# Nanobody side chains at the Rpo11 interface

The target was DNA-directed RNA polymerase subunit Rpo11 from Thermoplasmata.

Target sequence: MMEGKVLKEKAKELETEVDEKNETILNTLKERLLRYESVSYVECSKEHPLLSRPRIYVRVNEGKPRDIVVKALRDLQKEFKSFREQIEKKK

Starting nanobody, numbered sequentially along the chain: QVQLQESGGGLVQPGGSLRLSCSASGSDFRILKMGWYRQALGKQRELVANINDYGQTYYIDSVKGRFTISRDNAKNMVYLQMNSLKPEDTAVYFCNALTVPRDGSLGSGEYWGQGTQVTVSS

The predicted pose of the binder on its target:
Amino acid sequence: MMEGKVLKEKAKELETEVDEKNETILNTLKERLLRYESVSYVECSKEHPLLSRPRIYVRVNEGKPRDIVVKALRDLQKEFKSFREQIEKKK
Amino acid sequence: QVQLQESGGGLVQPGGSLRLSCSASGSDFRILKMGWYRQALGKQRELVANINDYGQTYYIDSVKGRFTISRDNAKNMVYLQMNSLKPEDTAVYFCNALTVPRDGSLGSGEYWGQGTQVTVSS
Repeated sequence: MMEGKVLKEKAKELETEVDEKNETILNTLKERLLRYESVSYVECSKEHPLLSRPRIYVRVNEGKPRDIVVKALRDLQKEFKSFREQIEKKK
Repeated sequence: QVQLQESGGGLVQPGGSLRLSCSASGSDFRILKMGWYRQALGKQRELVANINDYGQTYYIDSVKGRFTISRDNAKNMVYLQMNSLKPEDTAVYFCNALTVPRDGSLGSGEYWGQGTQVTVSS
């Protein structure tokens, strides 16, 4: 399970650290967040490649950024679970 | 490595119309969201409208019903149709693109054009 630590939260902005080093997974999350109508900006970066956890910053036009990030994470989790079950299930 | 080029600004009377265009060039990225921001003299840049690659749009309240954003994904173009223009719409309009690299890296994902002036005056 991906874990995170909220670094900064405002009405329309959220910045969090993420305990995930796989850049493909992080970019998948960025893509899903950017496809939401209410999301205006997403940035995903690593400040110190060897020592720091990646950060995700999200700005929204409507709603709460925390709710939108949680929704995106839940959707990804469901997709990974569904895909794993298909692989584990021999024809 | 995205380059954005705006066009279509100009001088127009109140109640008039303008259509802004923005082309995006570059090949190593996918553009997930494009938009228009504006900056009036002495003010901070503000969002006007954006559109994602599925065609879903967002507008700030002051332009709803008057402005329409649209996108041509095949040409990497975004447009802003501005109708019923008001003096308060006077600003430099900037095209914006939010991207992900095609190779899966965490490269920079935000790009801006140089801006085009829109002036609404009698």

All structures and binding changes here were computed, and none was measured.

## CDR3 and CDR2 around target L34 and R35

The first swap was L98->F in the binder's CDR3, where the leucine packed against target L34 and Y41. With it in place, the target was predicted to be engaged less well than by the template (the best design so far, here the starting nanobody). The variant had no reliable pose, but a rigid ring may have fitted poorly where a branched side chain had sat.

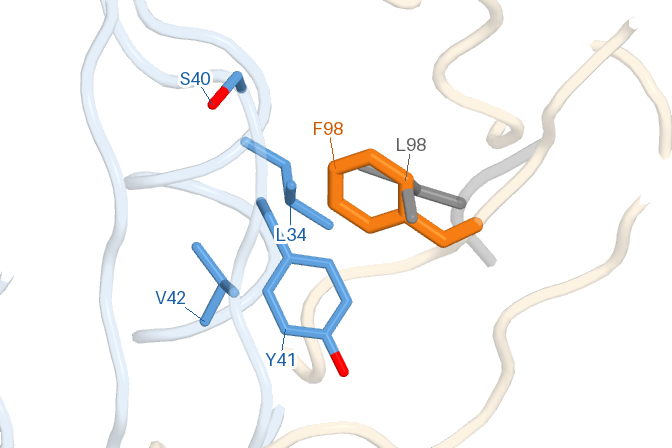
L98->F laid onto the template's pose near target L34, S40, Y41 and V42, with the old side chain gray, the new one orange and target residues blue. Dashes in these pictures mark polar contacts in a single prediction; the description keeps to bonds found in a majority of the models.

Y54->W enlarged a CDR2 ring that lay against target R35. The predicted effect on binding was about nil, so the template stayed. Tryptophan rested on the same arginine, and binder S108 gained a hydrogen bond to the target's V42 backbone. Either ring can lie along an arginine, and the extra area apparently added little.

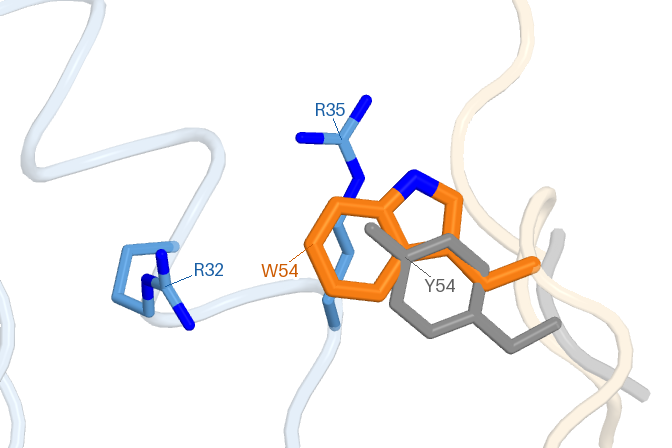
Y54->W with target R32 and R35.

V100->Y replaced a CDR3 valine that sat on target K30 and E31, both in a helix. The computed call was much worse, and the variant could not be placed with confidence. Valine can nestle against the hydrocarbon stems of these charged residues, whereas tyrosine probably needed more room than the helix left.

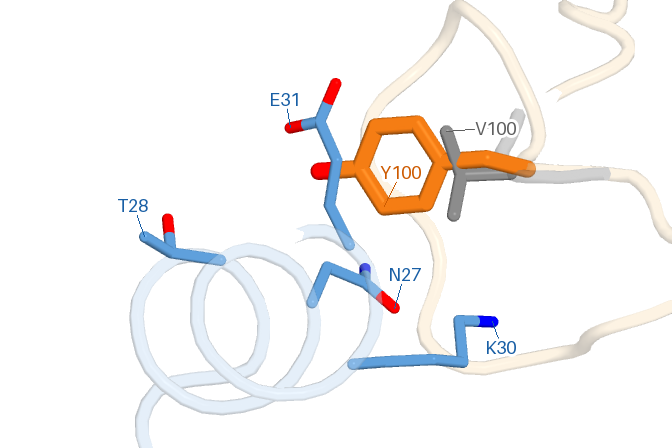
V100->Y with target N27, T28, K30 and E31.

N52->S shortened a CDR2 asparagine that both packed on target R35 and hydrogen-bonded to its backbone. Put simply, the binder was predicted to stick far less tightly. No dependable pose emerged. Serine can also form hydrogen bonds, but it may have been too short to reach that backbone and cover the arginine.

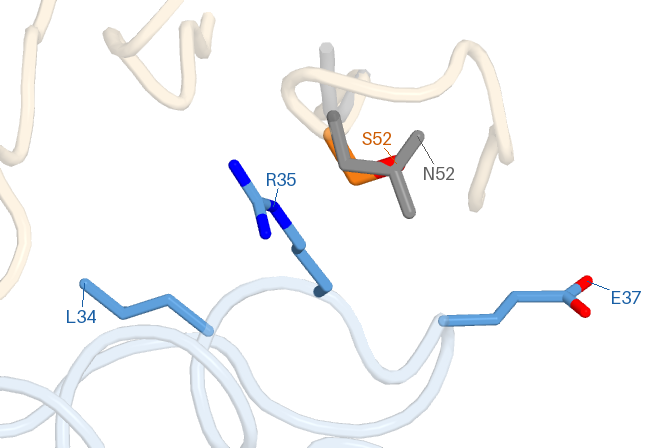
N52->S laid onto the template's pose near target L34, R35 and E37.

L98->D put an acid in place of the CDR3 leucine touching target L34 and Y41. This variant was expected to bind much less strongly, and its placement was uncertain. Aspartate would give up hydrophobic packing and bring a charge that is costly to shield from water. Together with the phenylalanine result, this suggested that both shape and nonpolar character mattered here.

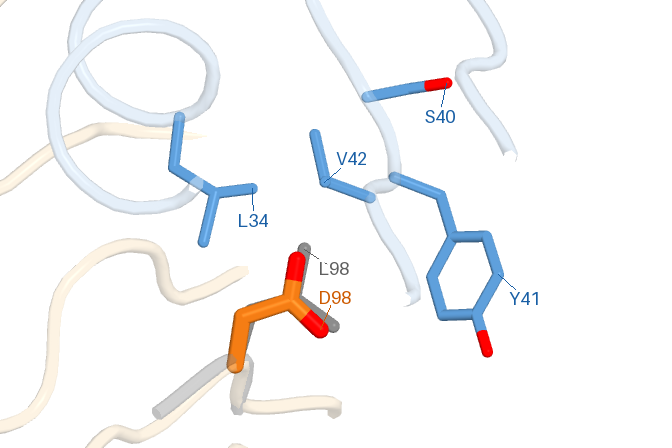
L98->D laid onto the template's pose near target L34, S40, Y41 and V42.

D53->S changed the CDR2 aspartate that formed a salt bridge with target R35. The binder carrying it fell far short of the template in predicted binding, with no trustworthy pose. A neutral hydroxyl cannot supply that charge pairing, which was the likely cost. The starting nanobody remained the template.

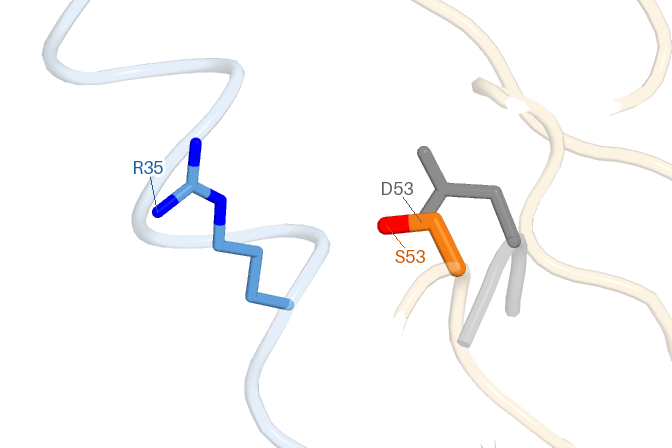
D53->S with target R35.

## CDR2 beside target E37

Q56->E added a negative charge to CDR2, at a glutamine that packed against target E37. With this swap in place, the target was predicted to be engaged far better, and the variant became the template.

The glutamate itself only grazed target R35, but its neighbors' contacts shifted. Binder N50 gained a hydrogen bond to the target's E37 backbone, binder D53 now packed on R35, and binder Y58 lay against E37 instead of target N61. In CDR3, S105 lost its backbone hydrogen bond to target N27. Extra negative charge near the arginine may have helped CDR2 settle, although E56 made no salt bridge in this pose. Looking only at the original neighbor, the acidic E37, would have suggested repulsion.

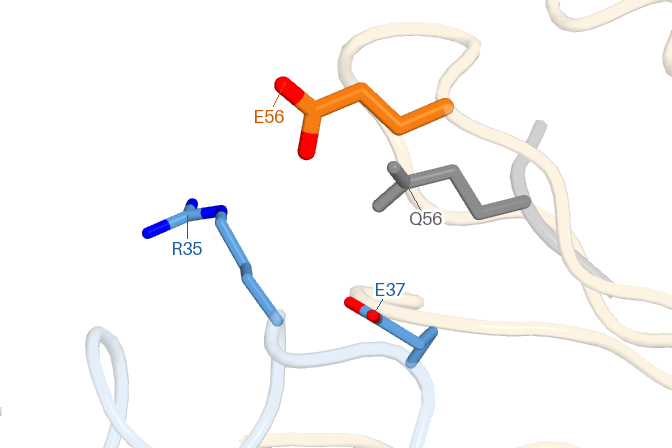
Q56->E with target R35 and E37.

## CDR3 along the target's Y41 strand

In the new template, binder S108 packed on target Y41 and hydrogen-bonded to the backbone of target V42. S108->Y put an aromatic ring there. For predicted binding, this was strongly unfavorable, and the pose could not be pinned down. Tyrosine kept a hydroxyl but held it much farther out, probably too far for the same bond.

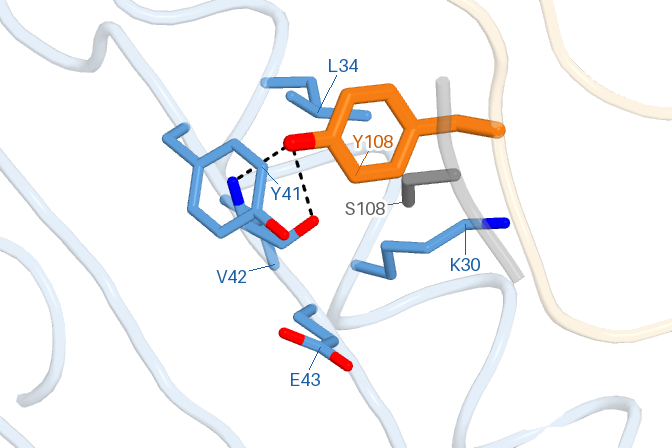
S108->Y with target K30, L34, Y41, V42 and E43.

S108->R replaced the same serine, next to target Y41 and V42, with a long, positively charged side chain. The modelled verdict was much worse. Arginine found no lasting contact with the target. Binder N50 also lost its hydrogen bond to the target's E37 backbone, binder V100 came off target E31, and the backbone of binder G107 lost its bond to target K30. Losses this widespread suggested that the whole binder had shifted.

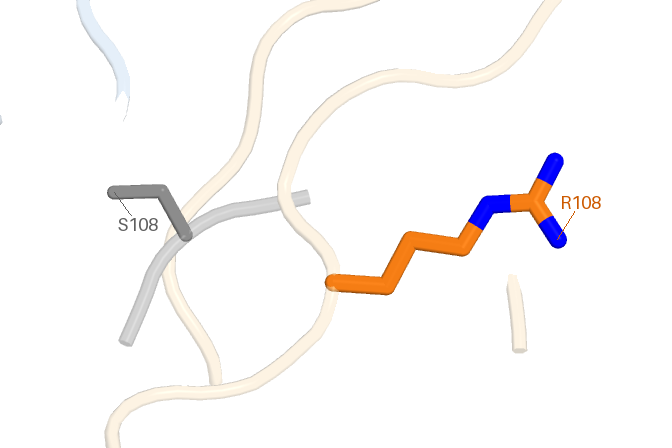
S108->R with the old binder laid onto the new pose and no target residue near enough to be drawn.

S108->I tried a branched hydrophobic side chain in place of the serine against the target's Y41 and V42. In short, the binder was expected to hold on far less tightly, and it had no convincing pose. Aromatic, charged and aliphatic replacements had now all fared badly. Each was larger than serine, so the likeliest reading was a tight spot suited to a short side chain that can hydrogen-bond to the strand.

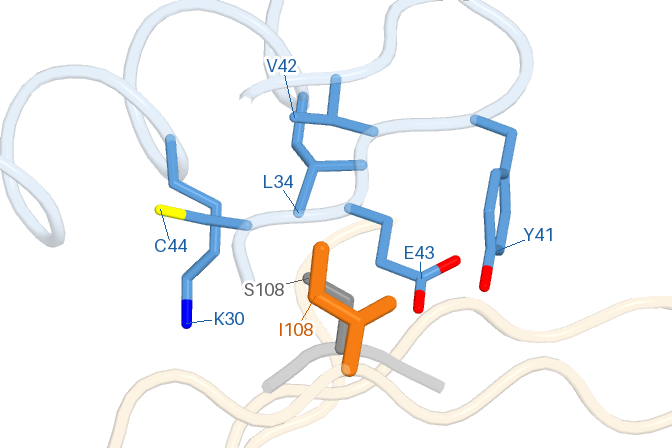
S108->I with target K30, L34 and the Y41 to C44 stretch.

## CDR1 and the loops around the target helix

F29->Y added a hydroxyl to a CDR1 phenylalanine that had no consistent contact with the target. This variant was predicted to bind more strongly, and it became the template, keeping Q56->E as well.

The tyrosine made no persistent target contact either. Elsewhere, binder L106 gained packing on target K46 and the backbone of binder S108 gained a hydrogen bond to target Y41, while binder Y58 lost one to target E62. An indirect effect on loop shape was possible, but the contacts did not explain how the hydroxyl helped.

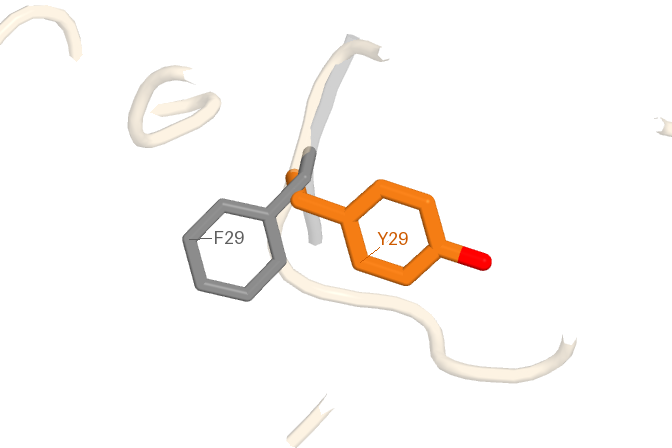
F29->Y, with no target residue near enough to be drawn.

Y54->L removed the CDR2 ring lying on target R35. The binder carrying this swap roughly matched the template in computed binding, and it was not carried forward. Leucine packed on the arginine too. Since tyrosine, tryptophan and leucine behaved alike, aromaticity seemed unnecessary here, and a sizeable nonpolar surface was apparently enough.

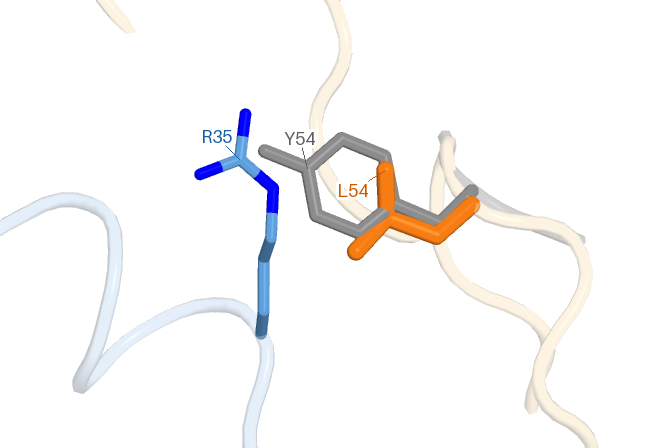
Y54->L with target R35.

L98->F was tried on the updated template, where this CDR3 leucine packed on target L34 and S40. With phenylalanine in place, predicted engagement of the target was far poorer, and the pose was again unresolved. The swaps in CDR1 and CDR2 had evidently not made this site any more hospitable to a ring.

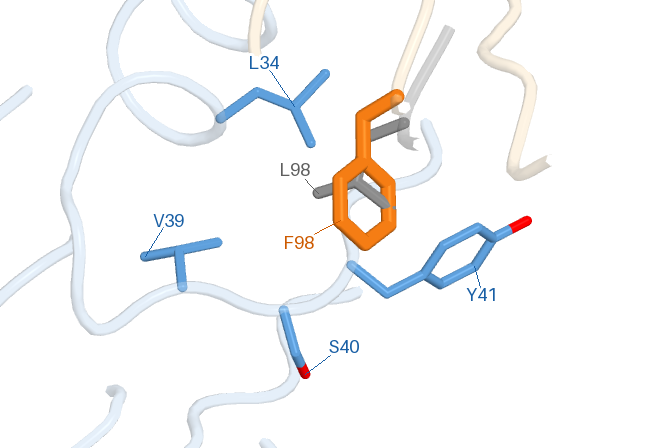
L98->F with target L34, V39, S40 and Y41.

L32->S put a small polar residue in place of the CDR1 leucine that covered target E31 and L34. The computed effect on binding was highly unfavorable. Serine only brushed L34. Binder N52 stopped packing on target R35, and framework Y37 lost its hydrogen bond to target N61.

Some changes looked helpful. Binder E56 formed a salt bridge with R35, binder Y58 bonded to target E62, binder L98 packed on target Y41, and binder R30 no longer sat close to the like-charged R35. These apparently could not make up for the lost hydrophobic cover on the helix.

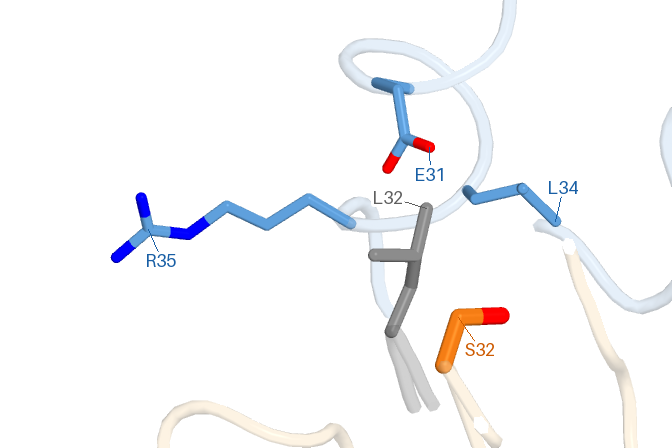
L32->S with target E31, L34 and R35.

G107->S added a side chain to a CDR3 glycine whose backbone hydrogen-bonded to target K30. The predicted call was no real difference, so the template stayed. Serine kept that bond, the backbones of binder S105 and L106 also bonded to K30, and L106 gained packing on target L26. A contact made through the backbone can plausibly survive a small side chain, but the added contacts brought no clear benefit.

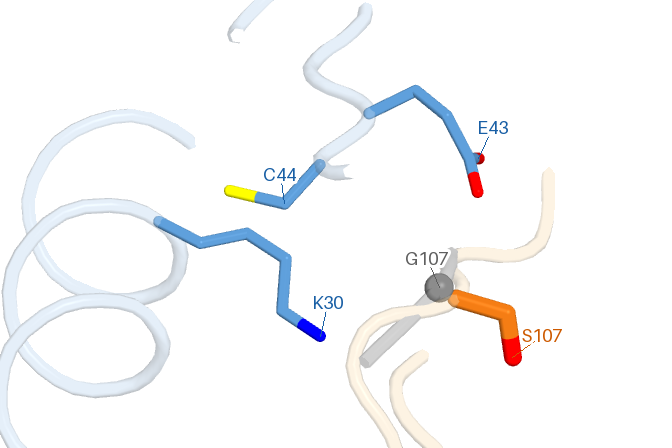
G107->S with target K30, E43 and C44.

D53->G removed the CDR2 side chain that both packed on target R35 and formed a salt bridge with it. Put plainly, the modelled grip on the target became far weaker. Glycine had no stable target contact, binder Y37 lost its bond to target N61, and the backbone of binder S108 lost its bond to target Y41.

As with L32->S, binder E56 paired with R35, alongside the same changes at binder R30, Y58 and L98. Since serine had also fared badly at position 53, the arginine seemed to need an acid at this particular spot, and one nearby was no substitute.

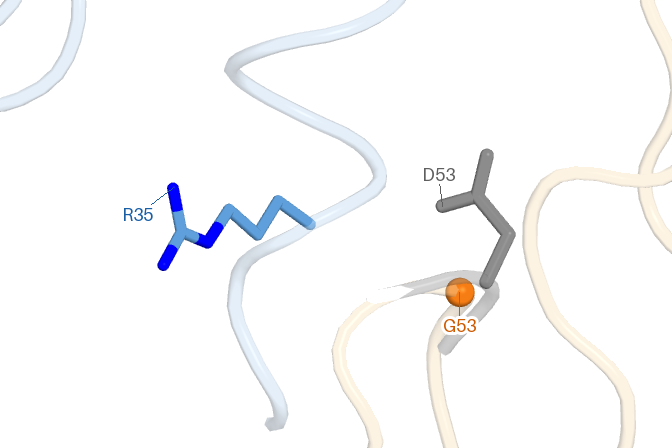
D53->G with target R35.

## The interface as a whole

The best design carried Q56->E and F29->Y. It was predicted to bind far better than the starting nanobody, and its interface was modelled with confidence.

Final sequence: QVQLQESGGGLVQPGGSLRLSCSASGSDYRILKMGWYRQALGKQRELVANINDYGETYYIDSVKGRFTISRDNAKNMVYLQMNSLKPEDTAVYFCNALTVPRDGSLGSGEYWGQGTQVTVSS

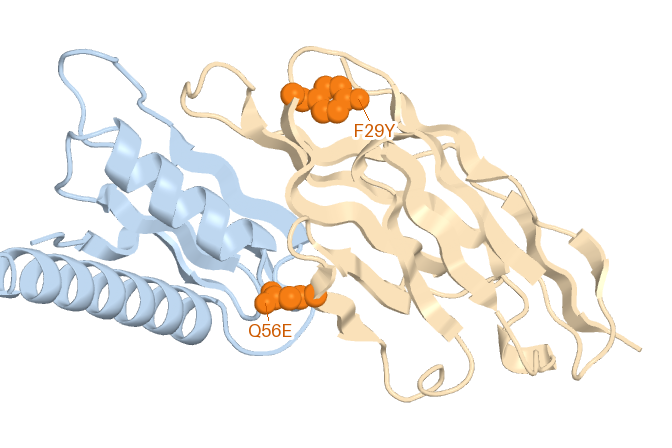
The final complex, with the target pale blue, the binder pale orange and the side chains that differ from the start as orange spheres.

Around target R35, the predictions favored aspartate at binder position 53 for the salt bridge, asparagine at 52 to reach the backbone, and glutamate over glutamine at 56. Position 54 accepted tyrosine, tryptophan or leucine. Along the helix from target K30 to L34, they favored moderately sized aliphatic side chains on the binder: L32, L98 and V100. Against the strand at target Y41 and V42, they favored the small binder S108, with glycine or serine at 107. Tyrosine was preferred at binder position 29 for reasons that stayed unclear.

The final model also had binder K33 bonded to the backbone of target L34, Y36 and V39, with salt bridges from binder R30 to target E31 and from binder E110 to target R59. Those binder positions were never varied, so their importance remained untested.

The predictions argued against rings at binder positions 98 and 100, a charge at 98, bulk at 108, and shortening the side chains at 32, 52 or 53. Where those features were disturbed, new contacts elsewhere did not restore predicted binding.